Client: The target is a response regulator from Cytophagales, possibly just one domain of it.

Target sequence: MKTFIIDDDYISIYLTKHALREAGTPGDIFSFLSAQEALTTILQAKPENIPDIIFLDLNMPGMSGWQFLEALAPYKNRLLDKCQIHILTSSLDLADMARSEEFEIVSGFIHKTIDQANIKAIIAQIEEQAGLEKFTAG

Starting minibinder: MSKKEVEELGKEILKLLGIDKLVVLSNEEARKSKNMMYFKRGKTIIMTEAAFENLLEQMKELKKKEKKQ

Here is the predicted structure of the unmutated complex.
Amino acid sequence: MKTFIIDDDYISIYLTKHALREAGTPGDIFSFLSAQEALTTILQAKPENIPDIIFLDLNMPGMSGWQFLEALAPYKNRLLDKCQIHILTSSLDLADMARSEEFEIVSGFIHKTIDQANIKAIIAQIEEQAGLEKFTAG
Amino acid sequence: MSKKEVEELGKEILKLLGIDKLVVLSNEEARKSKNMMYFKRGKTIIMTEAAFENLLEQMKELKKKEKKQ
């Protein structure tokens, strides 16, 4: 499993990595202090290098989390069913939830600080979706 | 908050978000976390109880401001 963390705050990145490791999540974790750098990496990635999960902070200097989503939206066909994007926010409010509905690639929101229970819930949702697809394909 | 009020606020939330259904997670792992979170599956949003309570409060406050205007 490949995970991207896009956040300009080193402490937030550390805490997110900690939660991933406490949950026993296998695979590589890559962190990006710049949404622009992460965007460039994703757009240039071969299909096997597209992450399975992105944790995206909204409030970053330069390119915001919203601007990142806007730039990524035209490429949704490469991401849907492959990559889950979870927004990390310091507040979970109706306005942000409504705005996120404009982006099909957004899979959910998590109030900071993310913990291992949040990670386990995300993994369970991924596994349930994969199980349903295998079952219906038979 | 009354059952009727929850149902009315819930309908307003569905309309605002443009979705068909809200599902509140009841499994033990999701209930242990105090962090609010939600997942999107098509036109359904699945959320923790803490997230749902937070959304109800936000919607109630919005309706109060609308009535005062």

Consultant: Every structure and effect we discuss comes from a computer prediction, not a measurement.

Client: What does S26E do, in a loop of the binder?

Consultant: Computed binding is essentially unchanged. With either serine or glutamate, the binder has no reliable placement on the target, so there are no contacts to compare. The starting design remains the baseline.

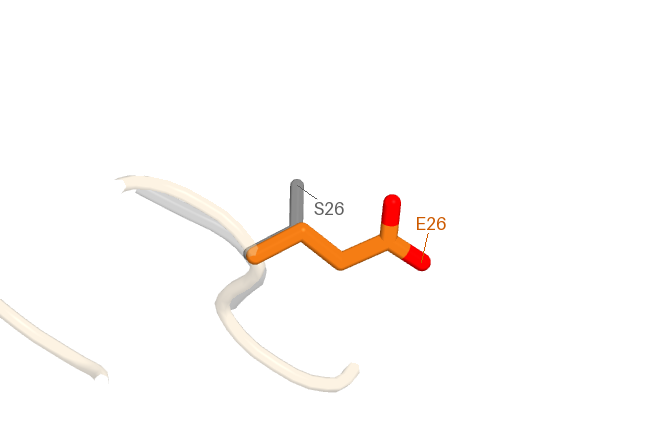
Close-up of S26E, with the old side chain gray and the new one orange; target residues, blue in these views, are too distant to appear here. Only one of the repeated predictions is pictured each time, with dashes for its possible hydrogen bonds; a bond that most other predictions lack is treated as absent in the text.

Client: And G10A, in the binder's first helix?

Consultant: Predicted affinity stays about level. Alanine generally suits a helix better than glycine, but the binder still finds no definite position, and the swap is dropped.

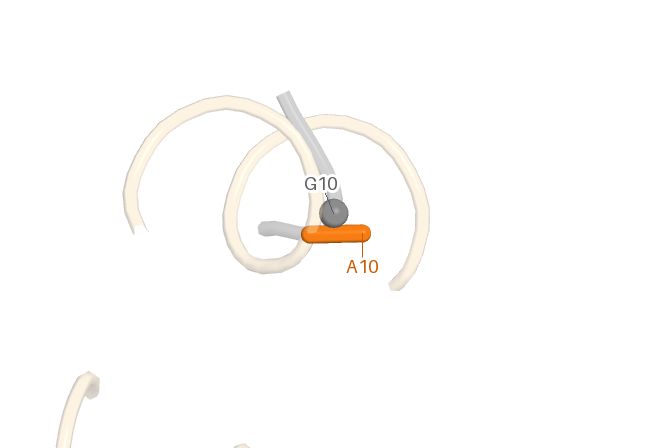
Close-up of G10A, with no target residue near enough to draw.

Client: What about Y38V, in the second strand?

Consultant: This mutant is a far better predicted binder. The complex now has a well-defined arrangement, with V38 nestled against the target's L92, M97 and F109 and its backbone hydrogen-bonded to that of F109. Valine is compact and favors strands, so it plausibly lets the two backbones pair where tyrosine is too bulky. Y38V enters the baseline.

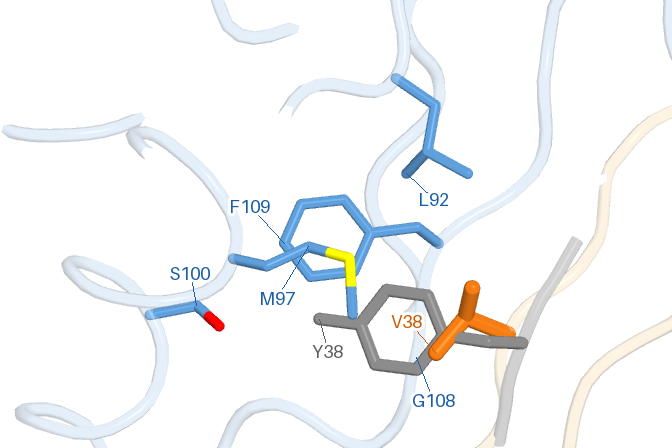
Close-up of Y38V with target residues L92, M97, S100, G108 and F109.

Client: Along the same strand, how does K40Y fare?

Consultant: Computed binding goes down sharply. K40 forms a salt bridge with the target's E101, hydrogen-bonds to the backbones of S100 and S107, and lies against V106 and S107. With tyrosine, the binder's placement becomes uncertain again. A rigid, neutral ring probably cannot replace lysine's flexible reach and positive charge, so K40 stays.

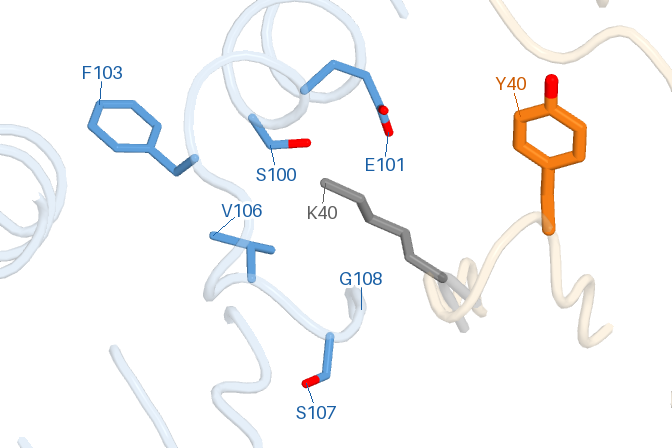
Close-up of K40Y, laid onto the earlier design's pose, with target residues S100, E101, F103, V106 and S107.

Client: What happens with M36E, in the loop leading into that strand?

Consultant: It is predicted to bind more tightly. Like methionine, glutamate rests against the target's H111 and shares a backbone hydrogen bond with it. It gives up the contact with target L92, which the binder's L55 picks up. Glutamate may suit this spot by being long enough to lie along the histidine while offering water a polar tip. M36E is carried forward.

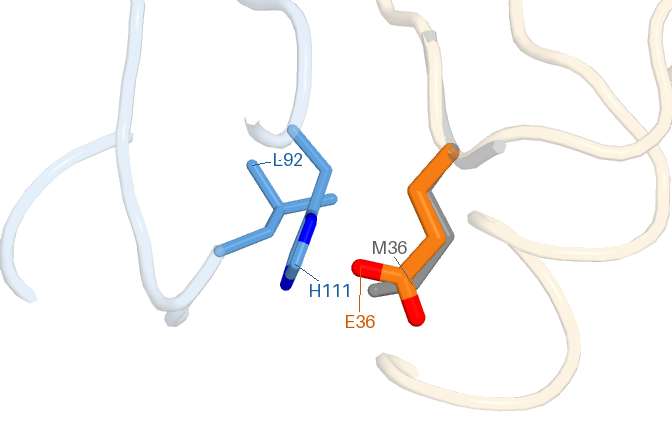
Close-up of M36E with target residues L92 and H111.

Client: Next door, what does N35R do?

Consultant: Predicted affinity is lower. N35 fits against the target's H111 and N118, hydrogen-bonding to the backbone of the first and to N118 as well. Arginine trades all this for a salt bridge with target D115. The binder's L14 gains a contact with target A137, but its R31 and S33 lose theirs with A121 and A117. The new charge pair apparently cannot repay the loss of asparagine's close fit, so N35 stays.

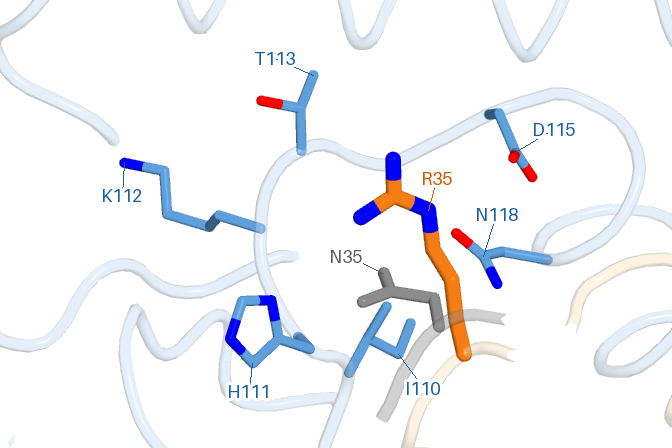
Close-up of N35R with target residues H111, T113, D115 and N118.

Client: Back at position 36, what about E36D?

Consultant: That is predicted to destabilize the complex greatly. Aspartate keeps the backbone bond to the target's H111 and touches L92, but no longer leans on the histidine. The binder's R31 and S33 also come away from the target helix bearing A117, K120 and A121. Since the charge is the same, the shorter side chain is the likely cause. The baseline keeps E36.

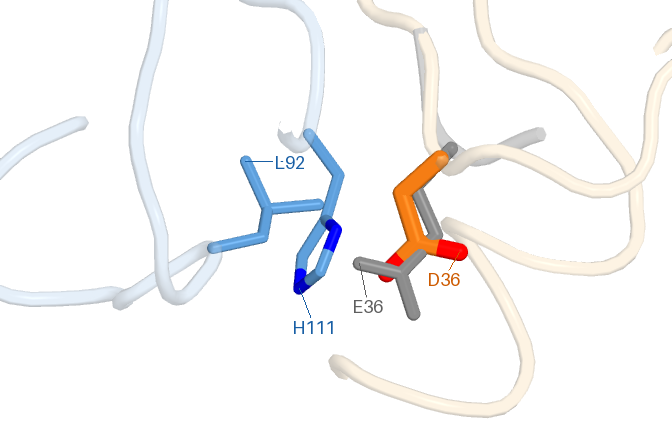
Close-up of E36D with target residues L92 and H111.

Client: And E36S?

Consultant: It too is a much poorer predicted binder, and is set aside. Serine retains only the backbone bond to target H111, and the binder's R31 and S33 lose the same contacts. As with aspartate, the binder's N35 gains a hydrogen bond to the backbone of target T113, which does not rescue it. Methionine and glutamate both lie along H111 and neither short residue does, which suggests that reach matters here.

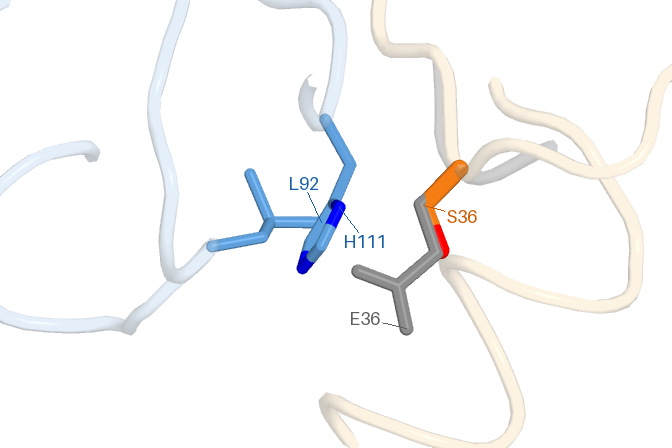
Close-up of E36S with target residues L92 and H111.

Client: How does L16F do, in the first helix?

Consultant: Computed binding goes up. Leucine meets only the target's L94, whereas phenylalanine covers both L94 and A98, a helical turn further on. Alanine's small side chain leaves room for a ring, which probably buries more of this nonpolar patch. L16F joins Y38V and M36E in the baseline.

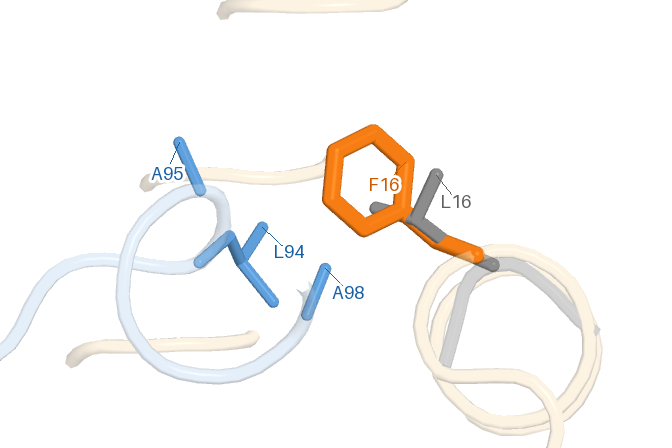
Close-up of L16F with target residues L94, A95 and A98.

Client: With F16 in place, what does N35R give?

Consultant: Again the mutant is predicted to bind more weakly. This time arginine hydrogen-bonds to the backbone of target T113, abandoning asparagine's contacts with H111 and N118. The binder's S33 also loses its hydrogen bond to N118, although E36, V38 and F39 each add a contact. Arginine finds a different partner in each background, and neither seems to replace the network around N118. N35 is retained.

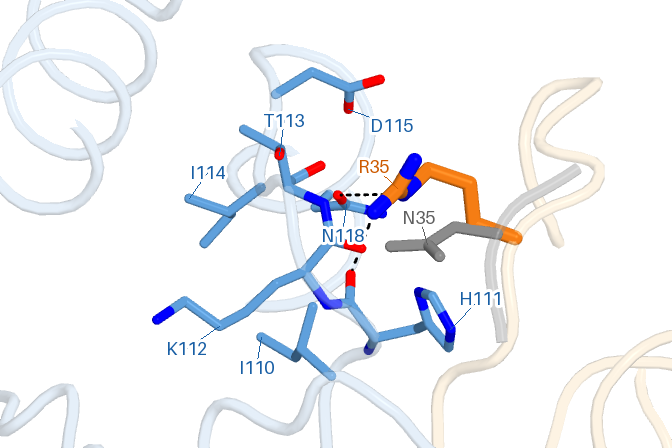
Close-up of N35R in the F16 background, with target residues H111, T113, D115 and N118.

Client: And S26E on this baseline?

Consultant: Here predicted affinity is lower, so S26 stays. Neither residue touches the target consistently, and local contacts don't explain the result. Elsewhere, the binder's N35 sits less snugly against target H111 and N118, and its R41 loses a hydrogen bond to the backbone of Q125, so the effect may be indirect.

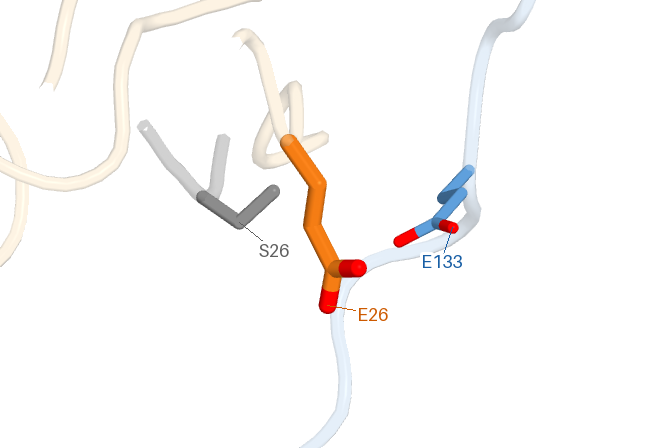
Close-up of S26E with target residue E133.

Client: What about M37K, in the second strand?

Consultant: Computed binding goes down steeply. M37 tucks among the target's I110, N118 and A121, between a strand and a helix. With lysine, the binder no longer has a dependable docking position. The two side chains are similar in length, so the likely problem is burying a charge in a largely nonpolar site. The baseline keeps methionine.

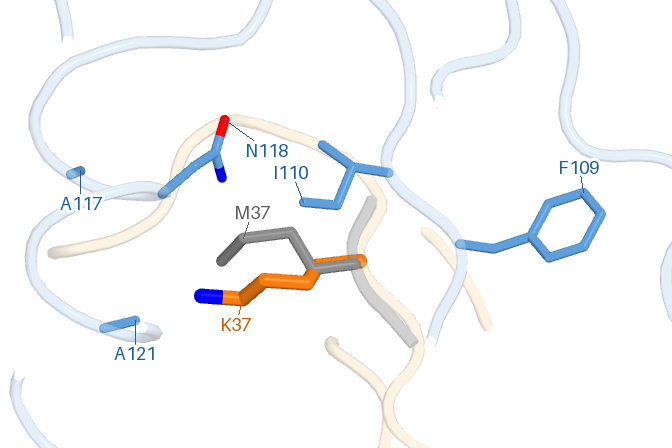
Close-up of M37K with target residues I110, N118 and A121.

Client: What does N54Q do, in the second helix?

Consultant: It makes a poorer predicted binder and is not kept. Both asparagine and glutamine merely graze the target's L92. There are small rearrangements elsewhere, including the binder's N35 easing away from target H111, but the contacts offer no clear explanation.

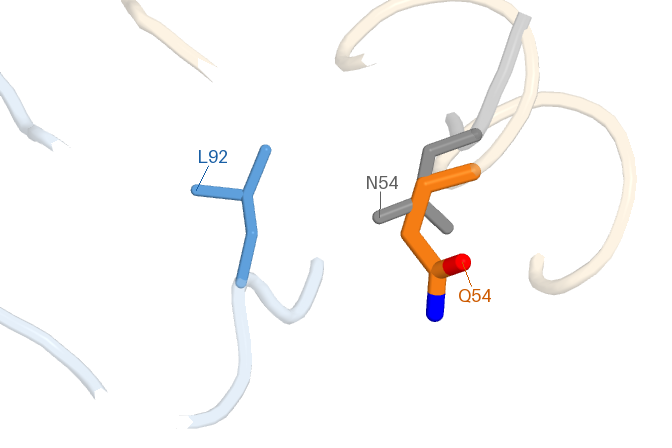
Close-up of N54Q with target residue L92.

Client: How about R41K, back in the second strand?

Consultant: The swap is predicted to destabilize the complex. R41 hydrogen-bonds to the target's Q125, including its backbone, and rests against Q129. Lysine loses those bonds and only brushes Q129, and the binder shifts on the target. Both residues are positive, so arginine's longer reach and multiple hydrogen-bond donors probably make the difference. R41 remains.

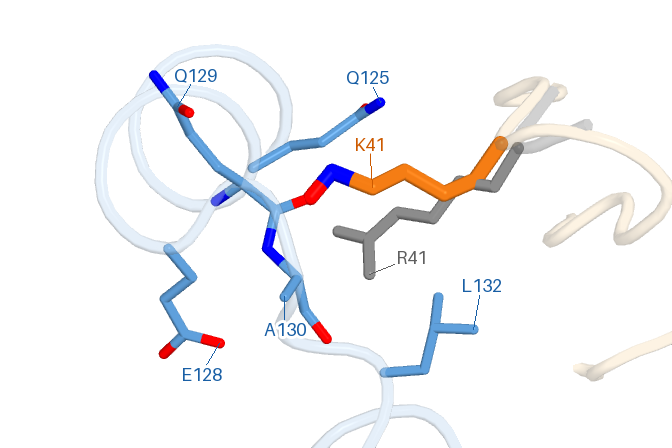
Close-up of R41K with target residues Q125, E128 and Q129.

Client: What happens with F16M?

Consultant: Predicted affinity is lower. Methionine keeps the contact with target L94 but misses A98, just as leucine does, and a new contact between the binder's I13 and L94 does not compensate. Of the three residues tried here, only phenylalanine spans both target residues, which supports the idea that coverage matters. F16 stays.

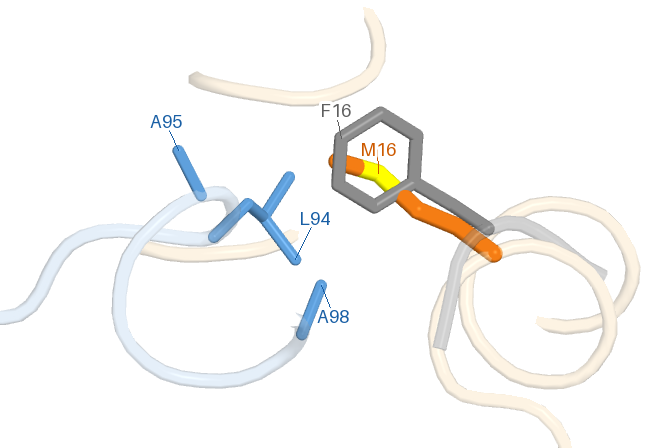
Close-up of F16M with target residues L94, A95 and A98.

Client: And M59R, in the second helix?

Consultant: This mutant is predicted to bind far more weakly. M59 sits against the target's L94, while arginine scarcely reaches it. The binder's F16, L17 and L55 also gather around that leucine, so the swap probably puts a charge into a hydrophobic cluster. It is discarded.

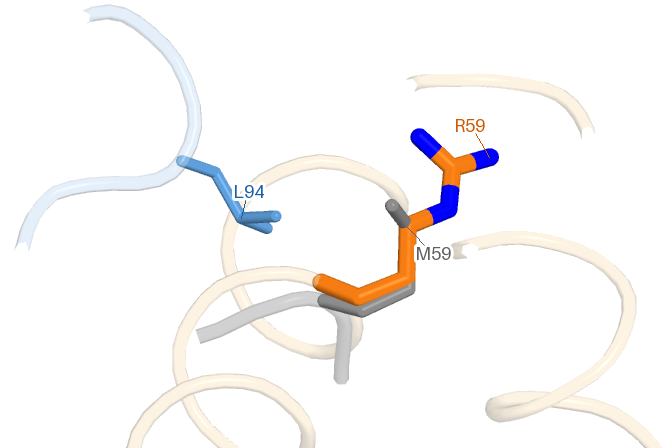
Close-up of M59R with target residue L94.

Client: Which design comes out best overall?

Consultant: The one carrying Y38V, M36E and L16F. It is a far better predicted binder than the start, and its interface is modelled with confidence.

Final sequence: MSKKEVEELGKEILKFLGIDKLVVLSNEEARKSKNEMVFKRGKTIIMTEAAFENLLEQMKELKKKEKKQ

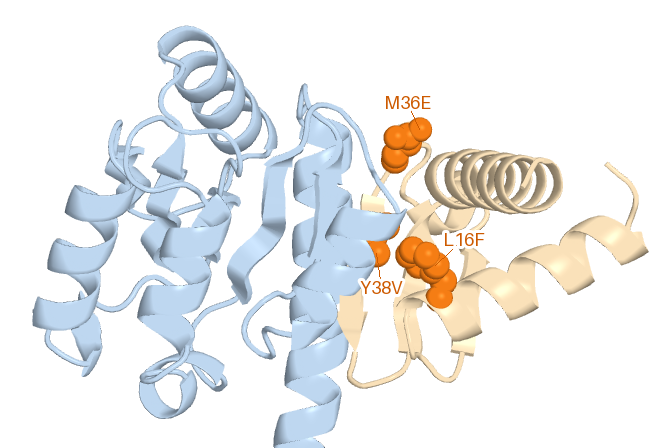
The whole final complex, with the target pale blue, the binder pale orange and the side chains that differ from the start as orange spheres.

Client: So what does this target want from a binder?

Consultant: The predictions favor a binder strand and its preceding loop running along the target's backbone at S107, F109 and H111. On that stretch of the binder, they favor compact valine at 38 against target L92 and M97, and nonpolar methionine at 37 beside I110 and A121. The binder's F39 adds contacts with target H86, I122 and Q125, though no swap tests it.

Around that core, the predictions prefer specific polar partners: asparagine at binder position 35 for target H111 and N118, glutamate at 36 to lie along H111, lysine at 40 for E101, and arginine at 41 for Q125. The binder's helices cover the target's hydrophobic patch at L92, L94, M97 and A98, where phenylalanine at 16 and methionine at 59 are favored, alongside the untested L17 and L55.

The predictions argue against tyrosine at binder positions 38 or 40, a positive charge at 37 or 59, short side chains at 36, and arginine at 35. Even conservative swaps call for caution, since E36D, R41K and N54Q all lower predicted affinity.